# Designing a nanobody against a helical face of DUF6455

A tryptophan sits at the heart of this binding site, on a helix of a DUF6455 domain-containing protein from Alphaproteobacteria. The binder is a nanobody (VHH). All structures and binding outcomes here come from computation, and none has been measured.

Target sequence: MAQIPLGDIERHFWLTRSVARTIGVSFTEALAEKRLTEEGYAELITRCRAAGCTERCQLWLACQQGRAEAAPEFCTNAEALDRLR

Starting nanobody: QWQLVESGGGLVQAGGSLRLSCTASGFTISDYILGWYRQTAGNEREWVAFIEILGVTLYADSVKGRFTISRDNAKNTVYLQMNSLKPEDTAVYYCAAFDEDSLTGFSEDNVYWGQGTPVTVSS

A model of the two together, with the target as the first chain:
């Protein structure tokens, strides 16, 4: 019996949050200001888990020395994260 | 000095419940993401749950519906309520506090760890 695996929840929690922080987005502030709902937050993580870009994302994050102007083009959350700025 | 101290572990029969506590001293937890992890001998640490600063919770699939993480900022304490325990839940449980600015959650420079509390679930 085969399952279609999603990426690990813990890993993608940190990847999603790390990309957000790198482009200047705080999920804490976005939730507090109601720019992000709890459902929307869960959706960001799920999209990251489904995307299959973990290694590229880790390399992108490792190359950043501070803030970046935008999420990487491969990030399926790029538009959603940009709207949370 | 800053510390996190876990308590509430012990021996329990399958189907039982335990409530773990983790109290911080030397810093306040209110601006930290809090988590519980567990580890068996010879294996890497396994994530169990997170609670965000504003209270949003996330759980590993293996514990979802059975475990509940909560925080009490006034008592500087994070809790893990563990219900319907199984022998597979046997591990040393660690609490962790992550700086809001942590980028990966794996850097020891931005995290406080507790010393662990052992939990044994007998069949």
């Amino acid at each position: 019996m085969a399952q279609i695996p999603l990426g690990d929840i813990e890993r993608h929690f940190w990847l999603t949050r790390s990309v957000a922080r790198t482009i200047g987005v705080s999920f804490t502030e976005a939730l507090a200001e109601k720019r992000l709902t709890e459902e929307g937050y869960a959706e960001l993580i799920t999209r990251c888990r489904a995307a299959g870009c973990t290694e590229r994302c880790q390399l992108w994050l490792a190359c950043q020395q501070g803030r970046a102007e935008a999420a990487p083009e491969f990030c399926t959350n790029a538009e959603a994260l940009d709207r949370l700025r | 000095q800053w510390q996190l101290v876990e308590s509430g572990g012990g021996l329990v029969q399958a189907g039982g419940s335990l409530r773990l506590s983790c109290t911080a001293s030397g810093f306040t937890i209110s601006d930290y993401i809090l988590g519980w992890y567990r580890q068996t001998a010879g294996n890497e640490r396994e994530w169990v749950a997170f609670i965000e600063i504003l209270g949003v919770t996330l759980y590993a699939d293996s514990v979802k519906g059975r475990f509940t993480i909560s925080r009490d900022n006034a008592k500087n304490t994070v809790y893990l309520q563990m219900n319907s325990l199984k022998p597979e839940d046997t591990a040393v449980y660690y609490c962790a506090a992550f700086d809001e600015d942590s980028l990966t959650g794996f850097s020891e420079d931005n995290v406080y760890w507790g010393q662990g509390t052992p939990v044994t679930v007998s069949s």

Numbering runs sequentially along each chain and follows no antibody scheme. At the start, binder Ile33 in CDR1 and Phe50 in CDR2 cover that tryptophan, Trp14, and its neighbor Phe13. Framework residues Tyr37 and Trp47 meet target Glu10. CDR2 also reaches target Thr28, Leu31, Ala32 and Tyr41, while CDR3 lies along target Trp14, Arg17, Ser18 and Arg21.

Every change is to the binder. Each design is built from and compared with the incumbent, the best design so far, and its changes carry forward only if it takes over.

## The arginine pair and the CDR2 tip

Design 1 changes Glu100 to Asp and Gly105 to Pro, and predicted binding is essentially unchanged. Glu100 makes a backbone hydrogen bond with target Arg17, whereas Asp100 forms salt bridges with Arg17 and Arg21 and hydrogen bonds with Arg21 and Thr28. Pro105 only grazes the target. The added polar contacts bring no net gain, and the starting design stays.

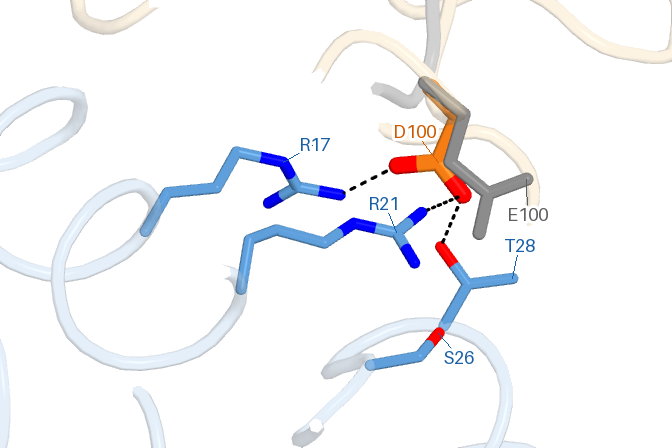
Glu100 to Asp, with the old side chain gray, the new one orange, and target Arg17, Arg21, Ser26 and Thr28 blue. In every panel, a dashed line is a polar contact in that particular model; the text follows the consensus of the predictions, so the two can differ.

Design 2, with Leu54 to Ile and Asp101 to Lys, ties with the incumbent in silico. Ile54 keeps the hydrophobic contact with target Leu31 and Ala32 but leaves Thr28. Lys101 gives up the salt bridge to target Arg21, and binder Glu100 picks it up, which may offset the loss.

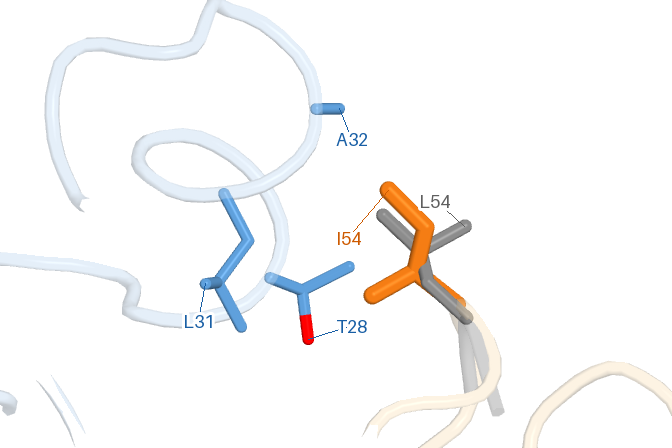
Leu54 to Ile beside target Thr28, Leu31 and Ala32.

Design 3 combines Leu54 to Gly, Phe98 to Gln and Ser102 to Thr, and predicted binding is reduced. Glycine has no side chain to cover target Thr28, Leu31 and Ala32. Gln98 still meets target Trp14, though without an aromatic ring, and Thr102 loses that contact. Less hydrophobic burial is a plausible cause, but no single change can be blamed.

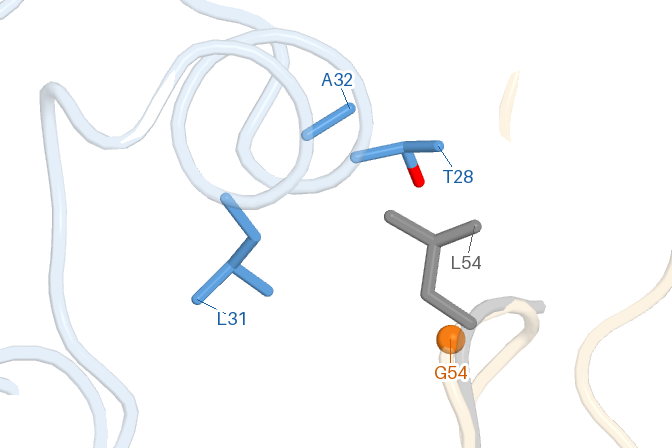
Leu54 to Gly beside target Thr28, Leu31 and Ala32.

In design 4, Tyr59 to Ile and Thr104 to Val leave predicted binding about the same. Either side chain at position 59 merely brushes target Ile9. Val104 gains a hydrogen bond with target Ser18, but through the backbone, and neither side chain appears to contribute much.

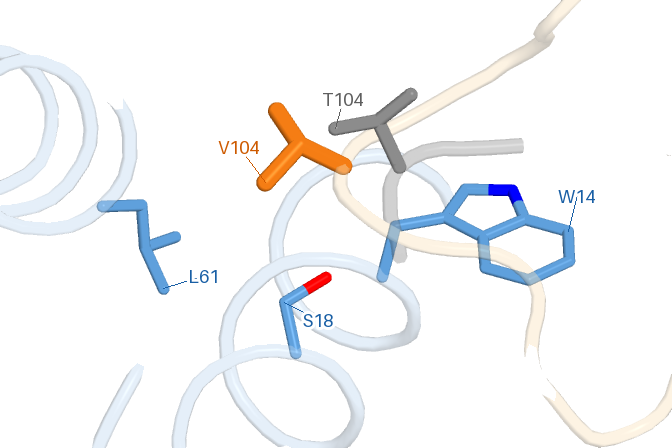
Thr104 to Val near target Trp14, Ser18 and Leu61.

## The aromatic patch: target Phe13, Trp14 and Tyr41

Design 5 changes Phe50 to Lys, Glu52 to Phe and Asp99 to Glu, and it underperforms severely in silico. The binder cannot be placed reliably, so its new contacts are unknown. In the incumbent, Phe50 lies against target Glu10, Phe13 and Trp14, and Glu52 hydrogen-bonds to Tyr41. Burying a charge at 50 or crowding position 52 could each disrupt this patch.

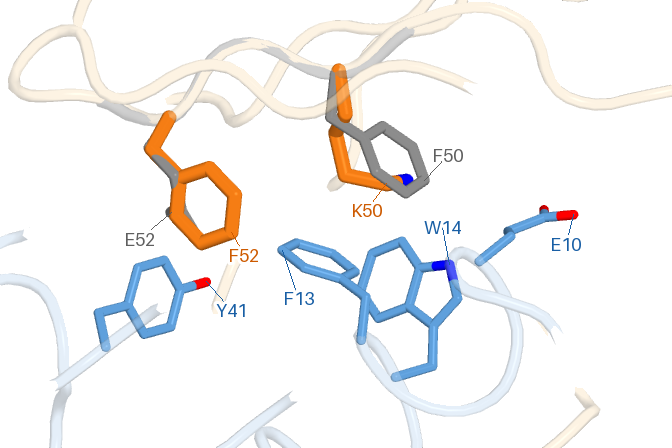
Glu52 to Phe and Phe50 to Lys, overlaid on the earlier design's pose, with target Glu10, Phe13, Trp14 and Tyr41.

With Glu52 to Asp, Asp101 to Arg and Gly105 to Pro in design 6, the modelled interface deteriorates. The shorter Asp52 loses the contact with target Phe13 and the hydrogen bond to Tyr41. Arg101 has a backbone hydrogen bond to target Arg21 in place of the salt bridge. These losses apparently outweigh the gains, which include Pro105 resting against target Trp14.

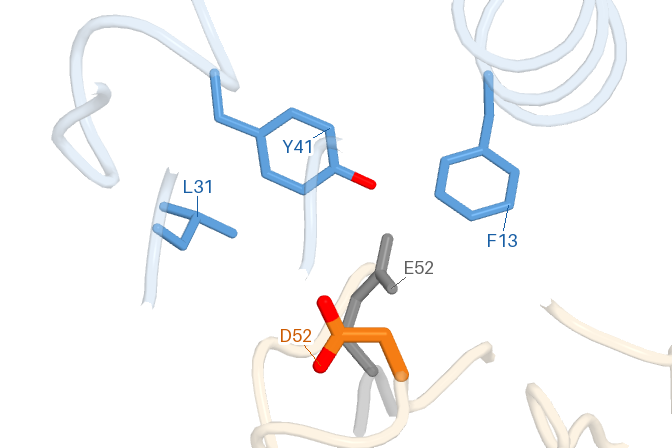
Glu52 to Asp among target Phe13, Leu31 and Tyr41.

Design 7 carries Phe50 to Ile, Ile53 to Asn and Gly105 to Ile, and it underperforms in silico. Ile50 still meets target Phe13 and Trp14 but no longer reaches Glu10, and binder Glu52 slips off Phe13. Asn53 hydrogen-bonds to target Thr28 and Ile105 contacts Trp14, seemingly too little to repay looser central packing.

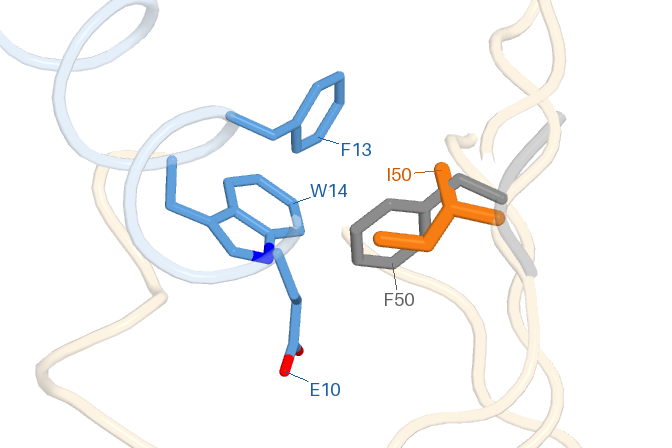
Phe50 to Ile facing target Glu10, Phe13 and Trp14.

Design 8 changes Leu58 to Phe and Phe98 to Trp, and predicted binding is improved. Where Leu58 touches only target Phe13, the larger ring spans Phe13, Tyr41 and Ile45. Trp98 stays against target Trp14, and binder Val56 gains contact with Leu31. Broader hydrophobic coverage probably explains the gain, though the changes are not tested separately. This design becomes the incumbent.

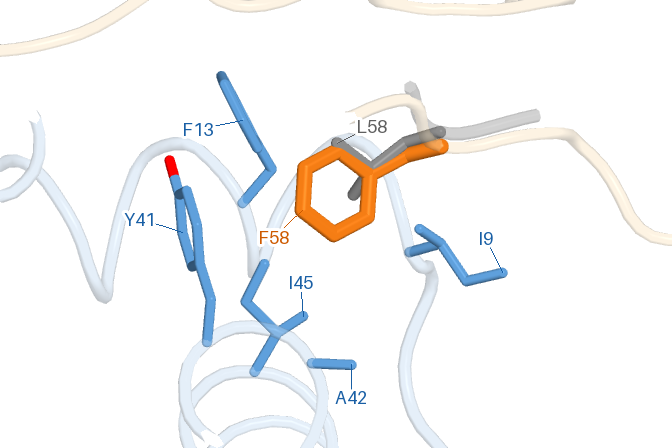
Leu58 to Phe with target Ile9, Phe13, Tyr41, Ala42 and Ile45.

## CDR3 along target Arg17, Ser18 and Arg21

Design 9, with Ile53 to Val, Glu100 to Asp and Ser107 to Asp, outperforms the incumbent in silico. Asp100 keeps the backbone hydrogen bond to target Arg17 and adds a salt bridge to it, plus a hydrogen bond to Thr28. Val53 still touches Thr28, and position 107 has no stable contact before or after. Asp100 is a tempting explanation, but it brings no gain in design 1, so context or the other changes may matter. All three carry forward.

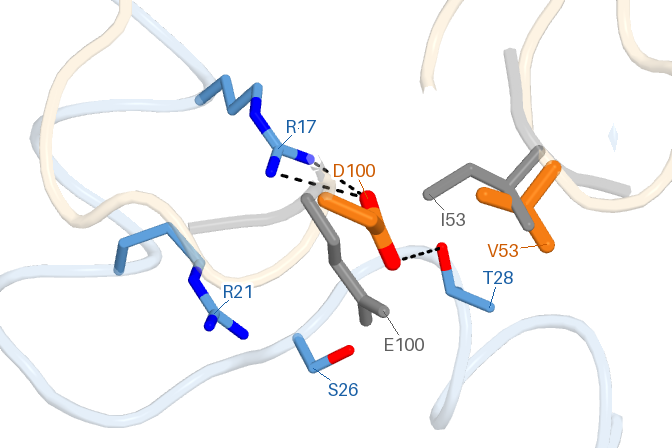
Glu100 to Asp and Ile53 to Val with target Arg17, Arg21, Ser26 and Thr28.

Design 10 changes Leu103 to Ala and Phe106 to Met, with little effect on predicted binding. Position 103 trades target Arg21 for contact with Trp14 and a backbone hydrogen bond to Arg17. Met106 loses the phenylalanine's hold on target Trp14 and Leu15, and binder Glu52 loses its Phe13 contact and Tyr41 hydrogen bond. Gains and losses may cancel.

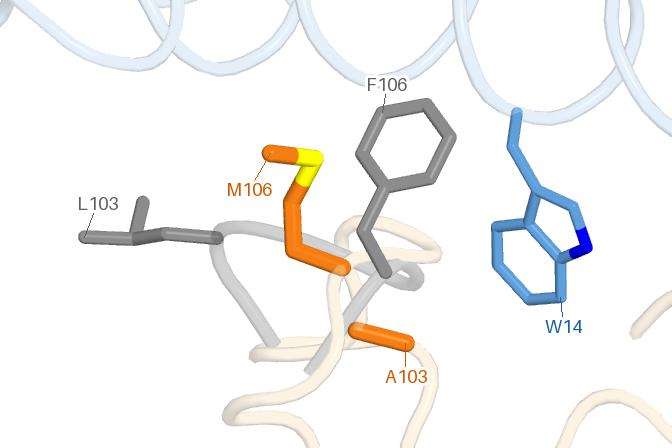
Leu103 to Ala and Phe106 to Met near target Trp14, with the old binder overlaid on the new pose.

Design 11 pairs Leu103 to Ala with Gly105 to Pro and comes out level in silico. Here Ala103 leaves target Arg21 without finding another partner. Pro105 settles against target Trp14, while binder Phe106 lets go of Leu15. This stretch of loop seems able to exchange contacts at little cost.

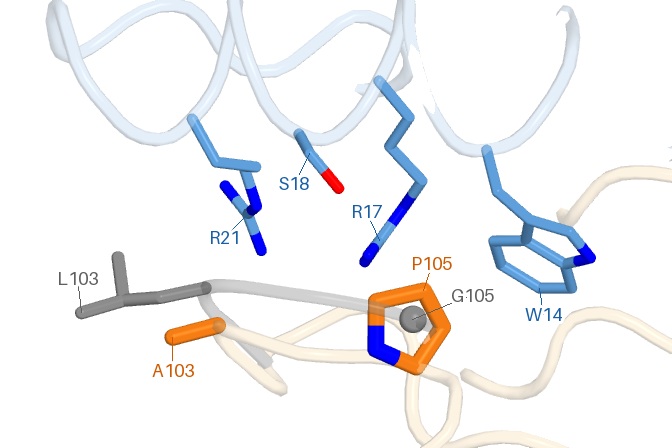
Gly105 to Pro and Leu103 to Ala with target Trp14, Arg17, Ser18 and Arg21.

In design 12, Ser102 to Val, Thr104 to Arg and Asn110 to Tyr leave predicted binding effectively unchanged. Val102 gains a backbone hydrogen bond to target Arg17, but Arg104 only skims Ser18, Leu61 and Ala62, and position 110 remains without a steady partner. Design 9 is still the incumbent.

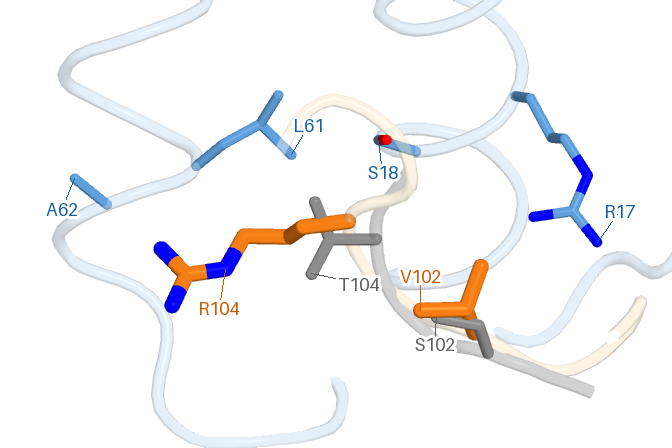
Thr104 to Arg and Ser102 to Val with target Arg17, Ser18, Leu61 and Ala62.

## CDR2 and CDR3 across the helices

Design 13 changes Glu52 to Val and Leu103 to Ala, and the modelled interface improves. Val52 gives up the hydrogen bond to target Tyr41 but still nestles against Phe13 and Tyr41, plausibly sparing the cost of burying a carboxylate between rings. Ala103 leaves target Arg21 for Trp14 and a backbone hydrogen bond to Arg17. Because the alanine brings no gain in designs 10 and 11, valine is the likelier contributor, though it is never tested alone. Both changes enter the new incumbent.

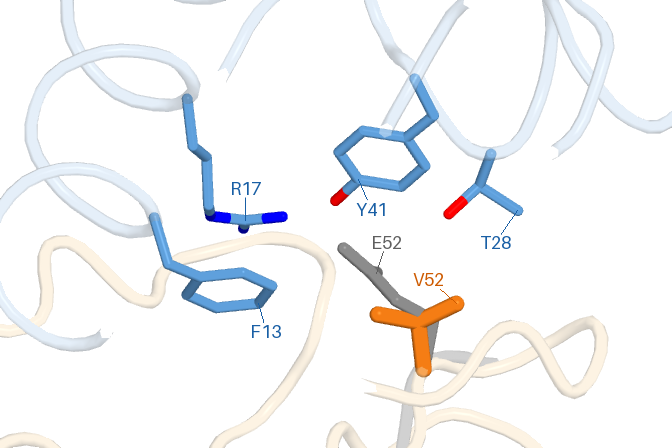
Glu52 to Val among target Phe13, Arg17, Thr28 and Tyr41.

Design 14, with Ala103 to Ile and Thr104 to Trp, roughly matches the incumbent in silico. Ile103 swaps the alanine's contacts for target Ser18 and Arg21. Trp104 reaches target Leu61, while binder Phe106 loses Leu15. Extra bulk here seems only to redistribute contacts.

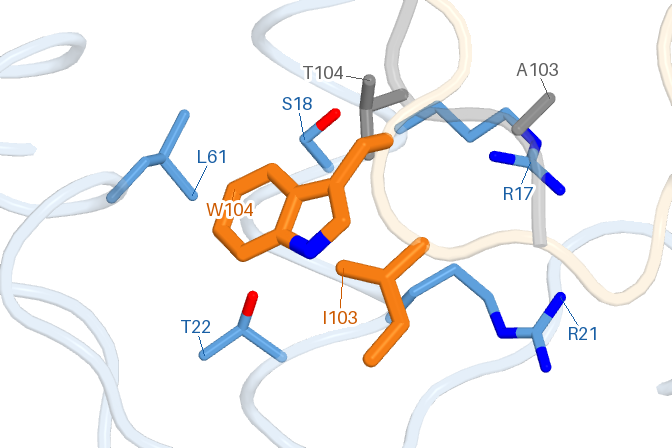
Ala103 to Ile and Thr104 to Trp with target Arg17, Ser18, Arg21, Thr22 and Leu61, the old binder overlaid on the new pose.

Design 15 changes Leu54 to Ile, Trp98 to Phe and Asp101 to Gln, and predicted binding holds steady. Ile54 covers the same target patch as leucine, Phe98 still meets target Trp14, and position 101 loses its backbone hydrogen bond to Arg21. The tolerance for Phe98 hints that Phe58 matters more in design 8.

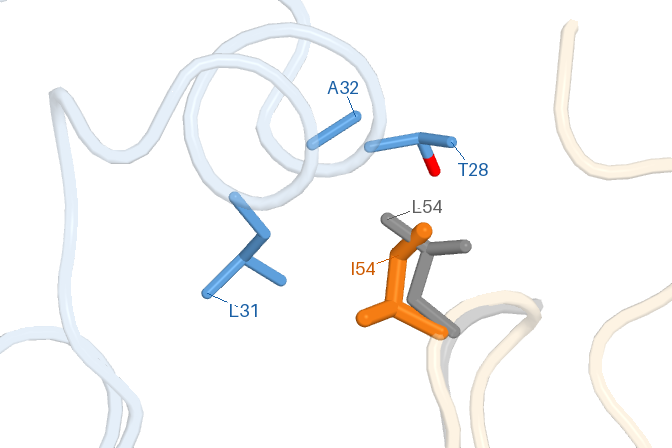
Leu54 to Ile facing target Thr28, Leu31 and Ala32.

In design 16, Val52 to Leu, Phe58 to Leu and Asp100 to Glu sharply reduce predicted binding. Leu58 keeps target Phe13 and Ile45 but loses Tyr41, and binder Val56 comes off Leu31. Leu52 retains the valine's partners, and Glu100 loses only a backbone hydrogen bond to target Arg21. These modest losses do not fully explain so large a drop, and side-chain shape may matter.

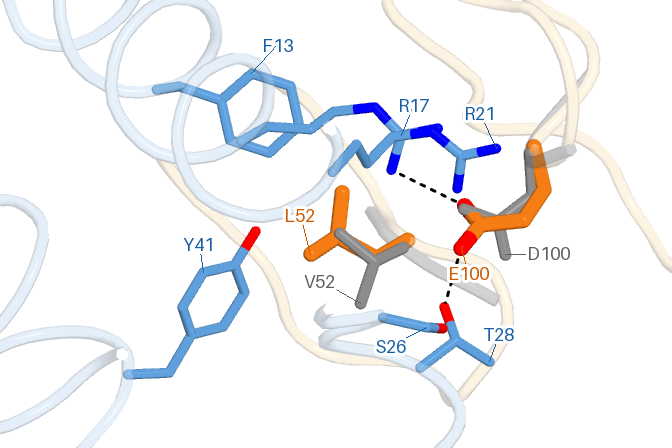
Asp100 to Glu and Val52 to Leu with target Phe13, Arg17, Arg21, Ser26, Thr28 and Tyr41.

## Between target Arg17 and Tyr41

Design 17 changes Phe58 to Ile, Asp100 to Trp and Gly105 to Trp, and it falls far below the incumbent in silico. No dependable model of the complex emerges, so any explanation is tentative. The changes remove the ring spanning target Phe13, Tyr41 and Ile45 and the acid paired with Arg17, while loading CDR3 with bulky side chains.

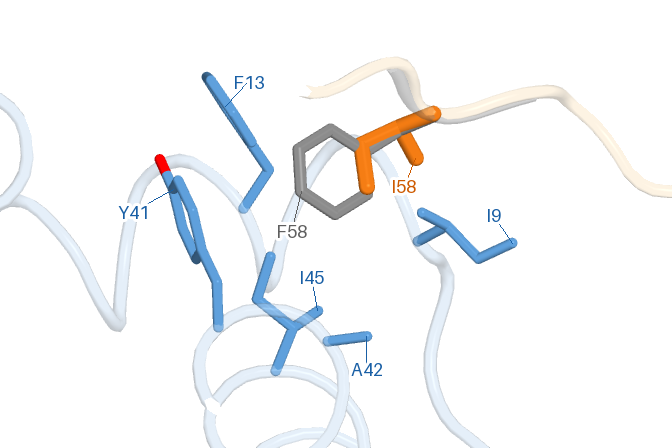
Phe58 to Ile, overlaid on the earlier design's pose, with target Ile9, Phe13, Tyr41, Ala42 and Ile45.

With Ile33 to Glu, Val56 to Tyr and Ser102 to Gln in design 18, the modelled interface deteriorates greatly. Glu33 forms a salt bridge with target Arg17 but abandons Phe13 and Trp14, and binder Asp100 loses its own bonds to that arginine. Tyr56 meets target Ala42 instead of Leu31, Glu38 and Tyr41, and Gln102 has no lasting contact. The new charge pair seems to displace an existing one at the expense of hydrophobic packing.

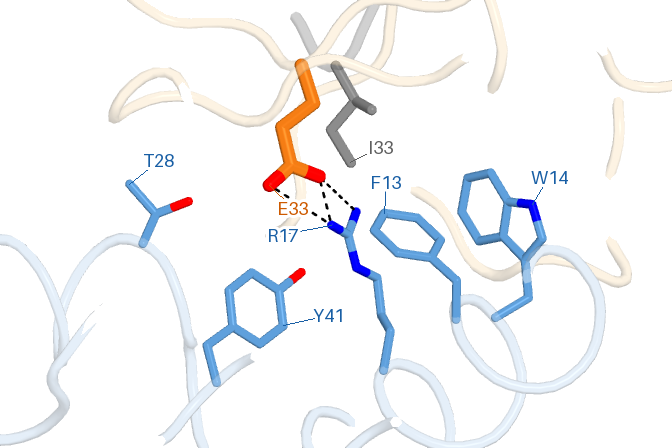
Ile33 to Glu with target Phe13, Trp14, Arg17, Thr28 and Tyr41.

Design 19 changes Val56 to Ala and Asp100 to Arg, and predicted binding is reduced. Ala56 keeps target Glu38 but falls short of Leu31 and Tyr41. Arg100 retains a backbone hydrogen bond to target Arg17 but loses the salt bridge and the hydrogen bond to Thr28. Thinner packing and a positive charge beside the target's arginines may both contribute.

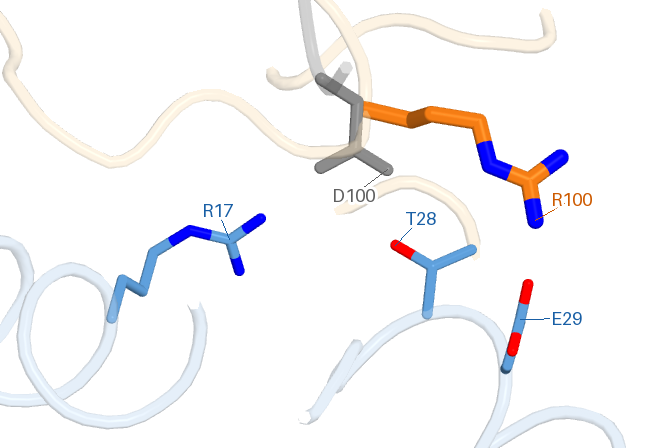
Asp100 to Arg near target Arg17, Thr28 and Glu29.

## The whole interface

Design 13 is the best overall, with a confidently modelled interface and predicted binding far better than the start. It carries Glu52 to Val, Ile53 to Val, Leu58 to Phe, Phe98 to Trp, Glu100 to Asp, Leu103 to Ala and Ser107 to Asp.

Final nanobody: QWQLVESGGGLVQAGGSLRLSCTASGFTISDYILGWYRQTAGNEREWVAFIVVLGVTFYADSVKGRFTISRDNAKNTVYLQMNSLKPEDTAVYYCAAWDDDSATGFDEDNVYWGQGTPVTVSS

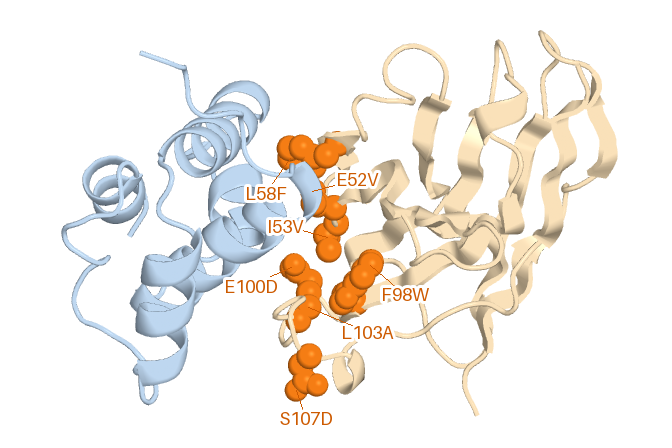
The final complex, with the target pale blue, the binder pale orange and side chains that differ from the start as orange spheres.

The predictions favor close hydrophobic cover over target Phe13, Trp14 and Tyr41, supplied by binder Ile33, Phe50, a compact Val52, Val56, Phe58 and either Phe or Trp at 98. Leu or Ile at binder position 54 suits target Leu31 and Ala32, while framework Tyr37 and Trp47 hold target Glu10. At the polar edge, the favored combination includes a short acid, binder Asp100, facing target Arg17 and Thr28. Binder positions 101 to 106 accept a range of side chains.

The changes to avoid are inferred from designs that alter several residues at once. Predicted binding is poorer in those that put a charge at binder position 33 or 50, shrink 50, 54 or 56, crowd 52 or 56 with a ring, remove the ring from 58, or place Arg or Trp at 100.